# Mutating a minibinder against a halobacterial output domain-containing protein

The target is a halobacterial output domain-containing protein from Alphaproteobacteria, possibly a single domain of it.

Target sequence: MYGITLECYDVPAAAEDEAARDITEAVRLHYPHEHNVSCTFVDGKLRLAAENDYDAQGLNLMDESSDNICAYVEPFDGHLKLVSVETLR

Starting minibinder, 88 residues: SEVEEHIRELKIYISLLKSGVIDDEEYYRNAWLKVRGKNRELYKNGLLDDKDEESIKAYDLMQEFRRLYYNKYMQKYYREKRKRRKLQ

The site centres on a target helix bearing acidic D63 and D67 alongside nonpolar surface from L59, C70, A71 and Y72. It extends through target loop residues E74 to D77, and reaches strand residue L80 and helical E18 and D22. The binder faces it with helices 2 and 3 and their connecting loop.

Structures and binding outcomes here are all computed, not measured. Each mutant is built on and compared with the reference, the best design so far. Residues belong to the binder unless labelled as the target's.

## 1. Q63→R, R79→M, K86→Q

In helix 3, Q63 hydrogen-bonds to the backbone of target L80, while R79 and K86 form salt bridges with target E74 and E18, respectively. Do these mutations make a better predicted binder?

Result: No, a worse one. The mutant has no reliably placed binding position, so its contacts cannot show which mutation matters.

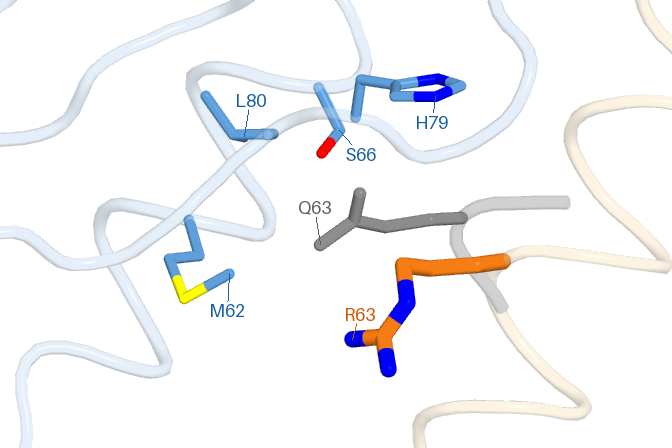
Q63→R, with the old side chain gray, the new one orange, and target M62, S66, H79 and L80 blue. These views use one predicted model apiece and draw its polar contacts as dashes; the text counts only contacts that most of the models share.

## 2. R40→Y, Y70→M, N71→F

R40 in helix 2 pairs with target D63. In helix 3, Y70 rests on target D67, C70 and A71, and N71 hydrogen-bonds to the target's F76 backbone. Are these mutations harmful or helpful?

Result: Harmful, apparently. The modelled complex becomes uncertain, perhaps because several polar side chains go at once.

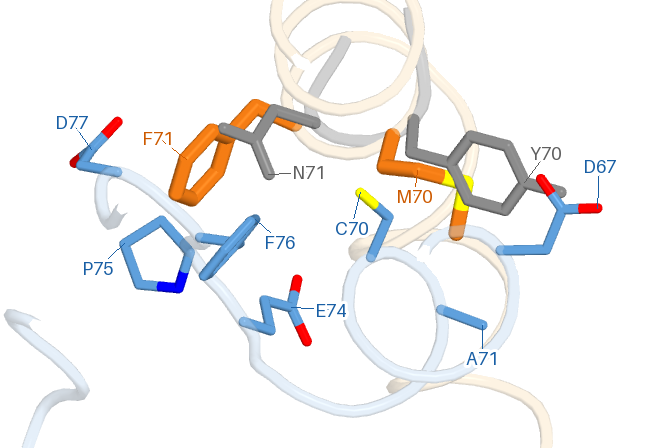
Y70→M and N71→F, laid onto the earlier pose near target D67, C70, A71 and F76.

## 3. Q75→V, K81→Q

In helix 3, Q75 hydrogen-bonds to the backbone of target C70 and V73, and K81 grazes target Y72. True or false: this mutant would outperform the reference in predicted binding.

Result: False, it would underperform, and its placement is unclear. Valine's side chain cannot make glutamine's hydrogen bonds, a plausible cause, though untested alone.

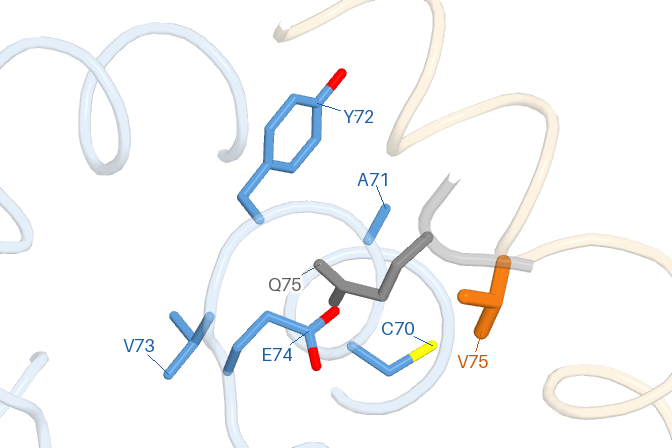
Q75→V beside target C70, V73 and E74.

## 4. Y43→I, D50→P, K86→R

Y43 in helix 2 hydrogen-bonds to target D55, and the backbone of loop residue D50 to target Q57; both touch target L59. K86 pairs with target E18. Do these mutations improve predicted binding?

Result: Yes, they do, and this mutant becomes the reference. I43 lies against target L59 and D63, P50 meets target Q57 and L59, and R86 keeps the salt bridge. Nonpolar surroundings may suit the target leucine, but no single mutation can take credit.

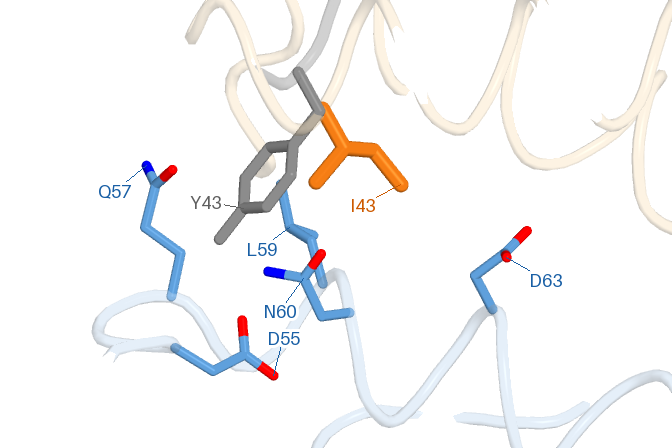
Y43→I near target D55, L59 and D63.

## 5. Y28→F, K51→E, D60→E

These residues, in helix 2, the loop and helix 3 respectively, make no lasting target contact. Is changing them harmful or helpful?

Result: Neither, by prediction. Their replacements also stay clear of the target, which probably explains the tie. The reference is unchanged.

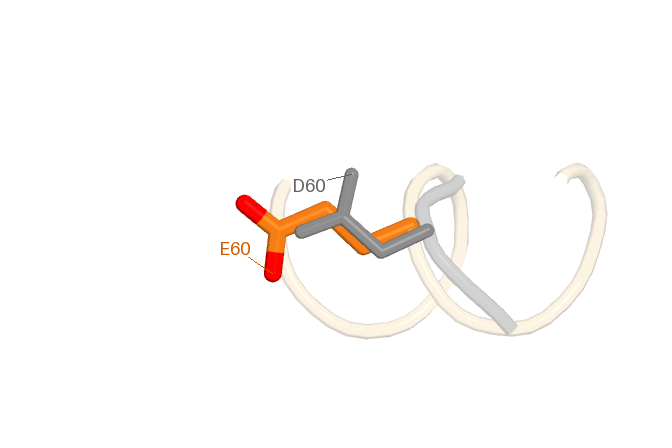
D60→E, with no target residue near enough to draw.

## 6. R66→Q, R79→K

R66 in helix 3 forms salt bridges with target D63 and D67, and R79 with target E74. True or false: this mutant is expected to beat the reference.

Result: False, the two would tie. Q66 hydrogen-bonds to target S66 and D67, perhaps offsetting the lost charge, while K79 preserves its salt bridge.

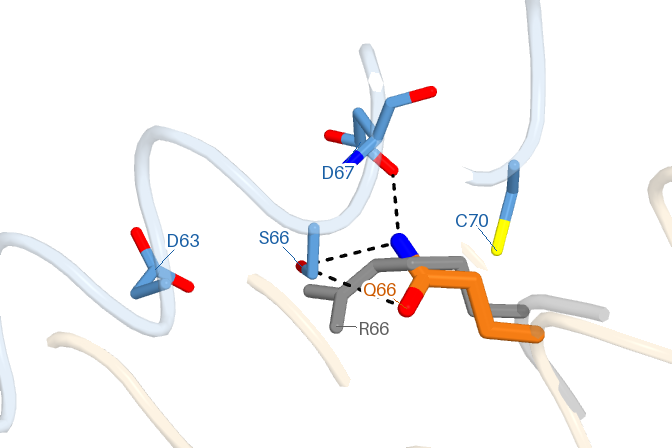
R66→Q facing target D63, S66, D67 and C70.

## 7. R85→M

Near the end of helix 3, R85 pairs with target E18 and D22. Does methionine make a better predicted binder?

Result: No, it's about the same. M85 has no consistent target contact, suggesting that these outlying salt bridges contribute little.

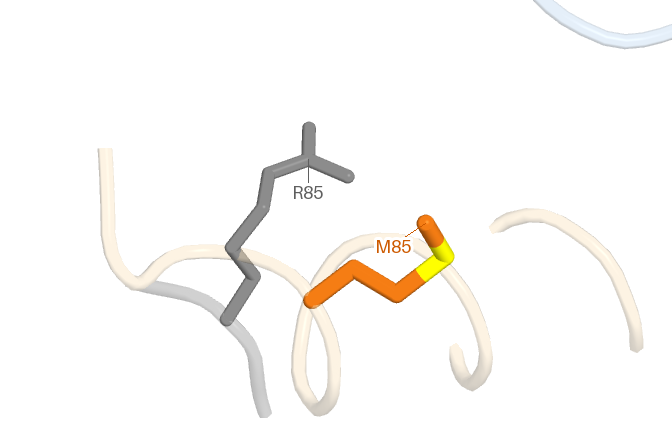
R85→M, with the old binder laid onto the new pose and no target residue close enough to draw.

## 8. L48→Y, R66→H, Y78→V

Loop residue L48 brushes target Q57 and L59, R66 pairs with target D63 and D67, and Y78 in helix 3 covers target A71 and Y72. Are these mutations harmful or helpful?

Result: Very harmful, the prediction says. Y48 remains marginal, H66 hydrogen-bonds to target D67 without either salt bridge, and V78 reaches only target Y72. Lost charge and reduced packing may compound each other.

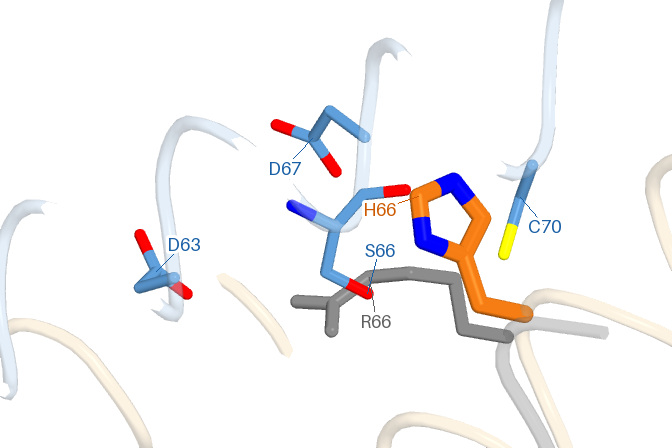
R66→H facing target D63, S66, D67 and C70.

## 9. I43→S, R66→Q, R82→I

I43 sits against target L59 and D63, R66 bridges target D63 and D67, and R82 in helix 3 pairs with target E74. True or false: the modelled mutant would outperform the reference.

Result: False, it would underperform. S43 scarcely reaches target L59, Q66 hydrogen-bonds to target S66 and D67, and I82 leans on target Y72. Since mutant 6 tolerates Q66, the changes at 43 and 82 are likelier causes.

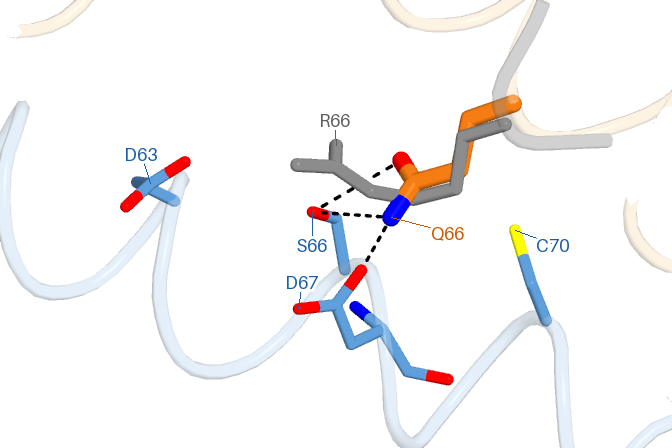
R66→Q beside target D63, S66, D67 and C70.

## 10. R79→K, R85→K

R79 pairs with target E74, and R85 with target E18 and D22. Do lysines improve predicted binding?

Result: No, it's essentially unchanged. K79 retains its partner and K85 pairs with target D22 and E25, so either positive side chain seems adequate.

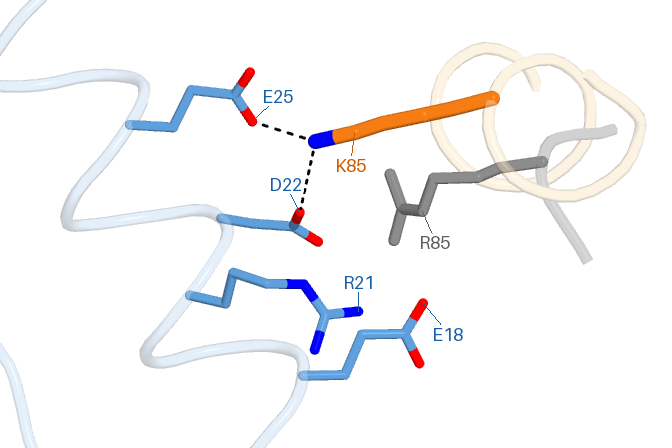
R85→K near target E18, R21, D22 and E25.

## 11. Y59→L

Binder Y59, in helix 3, has no stable target contact in the reference. Is leucine harmful or helpful?

Result: Helpful, by prediction, and this mutant becomes the reference. Binder L59 nestles against target L59, and Q63 regains a hydrogen bond to the target's L80 backbone that mutant 4 lacks. Leucine probably fits this nonpolar patch better than the bulkier ring.

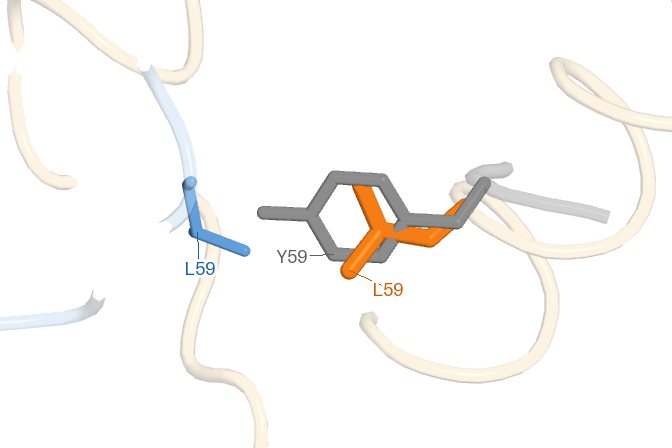
Binder Y59→L beside target L59.

## 12. I43→W, Y70→R

I43 touches target L59, and Y70 lies across target D67, C70 and A71. True or false: this mutant would surpass the reference in computed binding.

Result: False, it would fall far short, and no dependable arrangement emerges. Tryptophan may crowd the target leucine, or arginine may poorly replace the ring's packing; the effects cannot be separated.

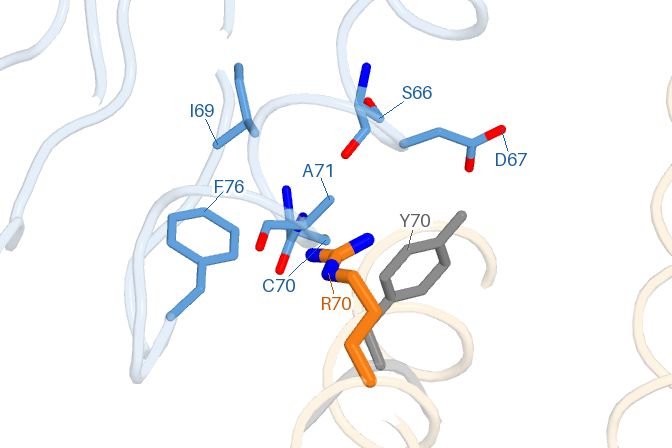
Y70→R, laid onto the earlier pose near target D67, C70, A71 and F76.

## 13. Y78→V

Y78 rests on target A71 and Y72. Does valine alone make a better predicted binder?

Result: No, a worse one. V78 still touches both residues but presumably covers them less fully than a ring. R82 also switches partners, from target E74 to target E18.

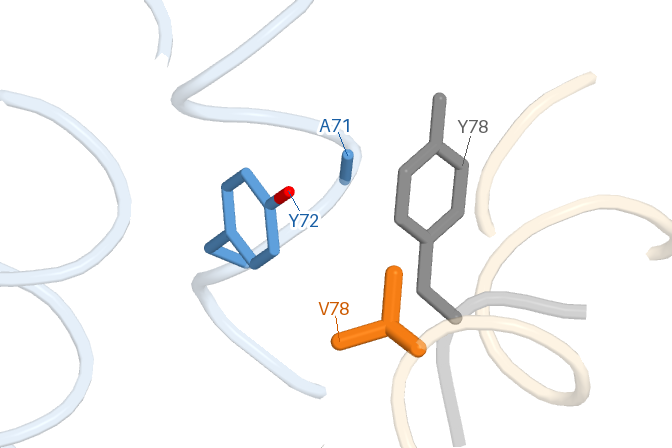
Y78→V against target A71 and Y72.

## 14. R67→I

R67 in helix 3 lies along target F76 and D77. Is isoleucine harmful or helpful?

Result: Neither, apparently. In the model I67 keeps contact with target F76, suggesting that nonpolar contact suffices here.

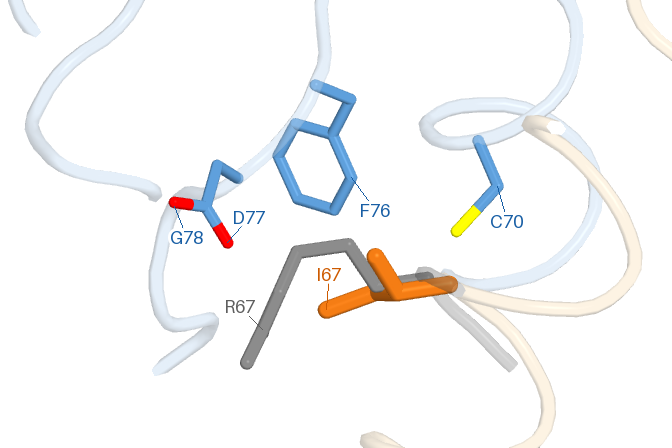
R67→I near target F76, D77 and G78.

## 15. N39→K, P50→H, Q75→W

N39 in helix 2 skims target D63, P50 meets target Q57 and L59, and Q75 hydrogen-bonds to the backbone of target C70 and V73. True or false: this mutant is predicted to outperform the reference.

Result: False, it would do much worse. K39 gains a salt bridge with target D63, H50 hydrogen-bonds to target Q57, and W75 spreads over target A71 through E74. However, Q75's backbone bonds vanish, and positions 50 and 59 both leave target L59. These losses probably outweigh the gains.

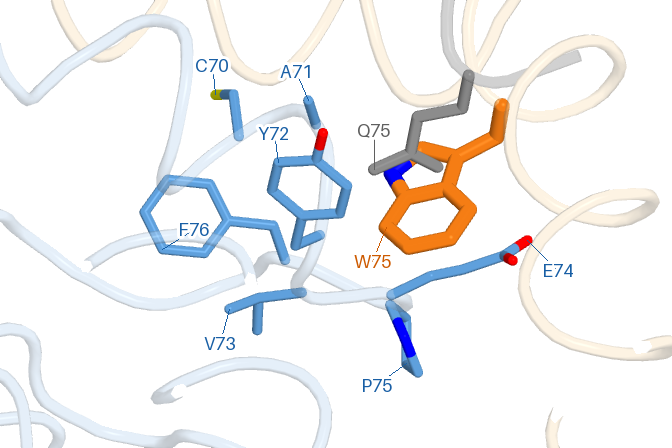
Q75→W alongside target C70 through F76.

## 16. R36→K, L59→N, Y78→F

R36 in helix 2 pairs with target D67, binder L59 touches target L59, and Y78 covers target A71 and Y72. Do these mutations improve modelled binding?

Result: No, they worsen it. K36 and F78 retain their partners, whereas N59 leaves target L59 and only brushes target M62. Lost nonpolar packing is a likely cause, although R40 also loses its bridge to target D67.

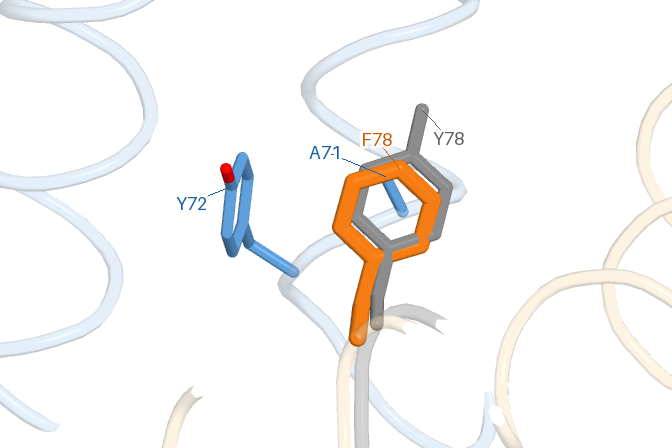
Y78→F against target A71 and Y72.

## 17. R66→L, R79→H

R66 forms salt bridges with target D63 and D67, and R79 with target E74. Is replacing both harmful or helpful?

Result: Neither, the prediction suggests. L66 rests on target S66, and H79 hardly reaches target E74. R36, R40 and R82 still engage those acids, which may make the lost bridges redundant.

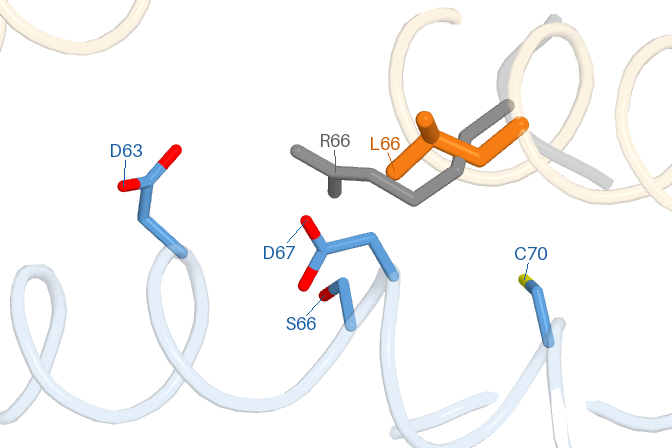
R66→L facing target D63, S66, D67 and C70.

## 18. W32→F, K81→E

W32 in helix 2 only grazes target D67, as K81 does target Y72. True or false: this mutant would beat the reference in predicted binding.

Result: True, it would, and it becomes the reference. Both new residues remain marginal. N39 gains a hydrogen bond to target D63 and R40 settles against the same aspartate, but the contacts do not clearly explain the improvement.

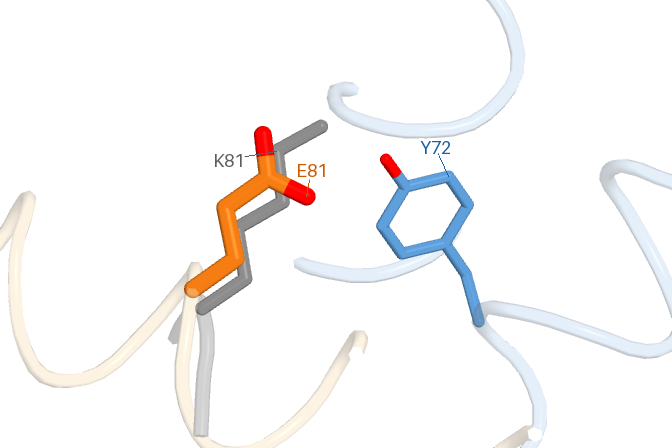
K81→E near target Y72.

## 19. Q63→V, N71→S

Q63 and N71 hydrogen-bond to the target backbone at L80 and F76, respectively. Do smaller side chains make a better predicted binder?

Result: No, a worse one. V63 keeps only its packing against target L80, and S71 makes no persistent contact. Losing one or both backbone bonds probably accounts for the decline.

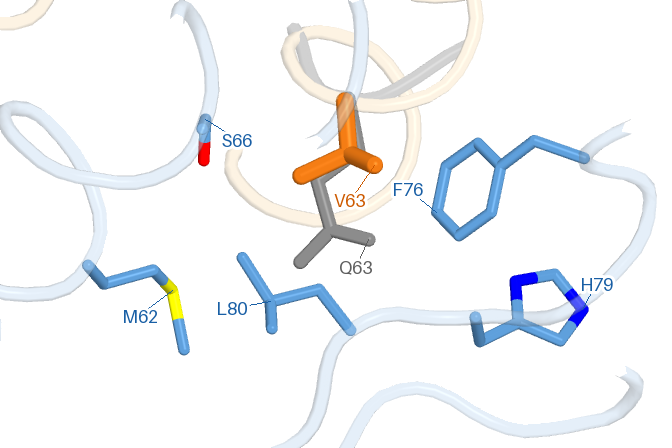
Q63→V near target M62, S66, F76 and L80.

## What does this target want from a binder?

The best design is mutant 18, predicted to bind far better than the start. It carries W32→F, Y43→I, D50→P, Y59→L, K81→E and K86→R.

Final sequence: SEVEEHIRELKIYISLLKSGVIDDEEYYRNAFLKVRGKNRELIKNGLLDPKDEESIKALDLMQEFRRLYYNKYMQKYYREERKRRRLQ

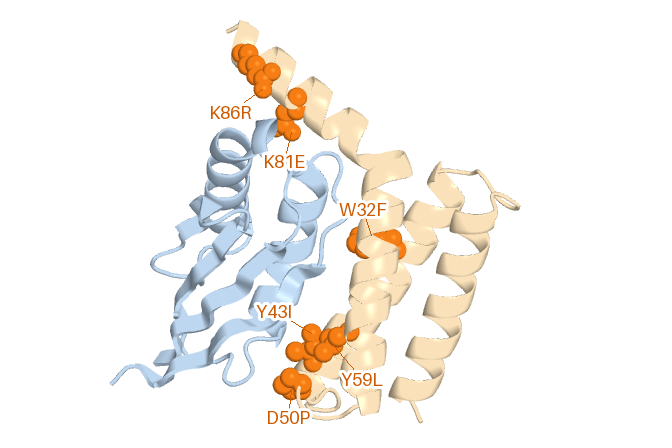
The final complex, with the target pale blue, the binder pale orange and side chains that differ from the start as orange spheres.

The predictions favor moderately sized nonpolar side chains around target L59, supplied by binder I43, P50 and L59. Only the leucine's benefit is shown in isolation. They also favor aromatic rings at 70 and 78, covering target C70, A71 and Y72, with direct evidence at 78. Amide side chains at 63, 71 and 75 hydrogen-bond to the target backbone, and every mutant replacing them does worse, though always with other mutations present.

Positive side chains at 36, 40 and 82 complement target D63, D67 and E74, but not every charge is needed: positions 66, 67, 79 and 85 each tolerate losing arginine in at least one mutant.

The predictions argue against shrinking 78 to valine and, less directly, against serine or tryptophan at 43, asparagine at 59, and giving up the ring at 70 or the backbone hydrogen bonds for other contacts.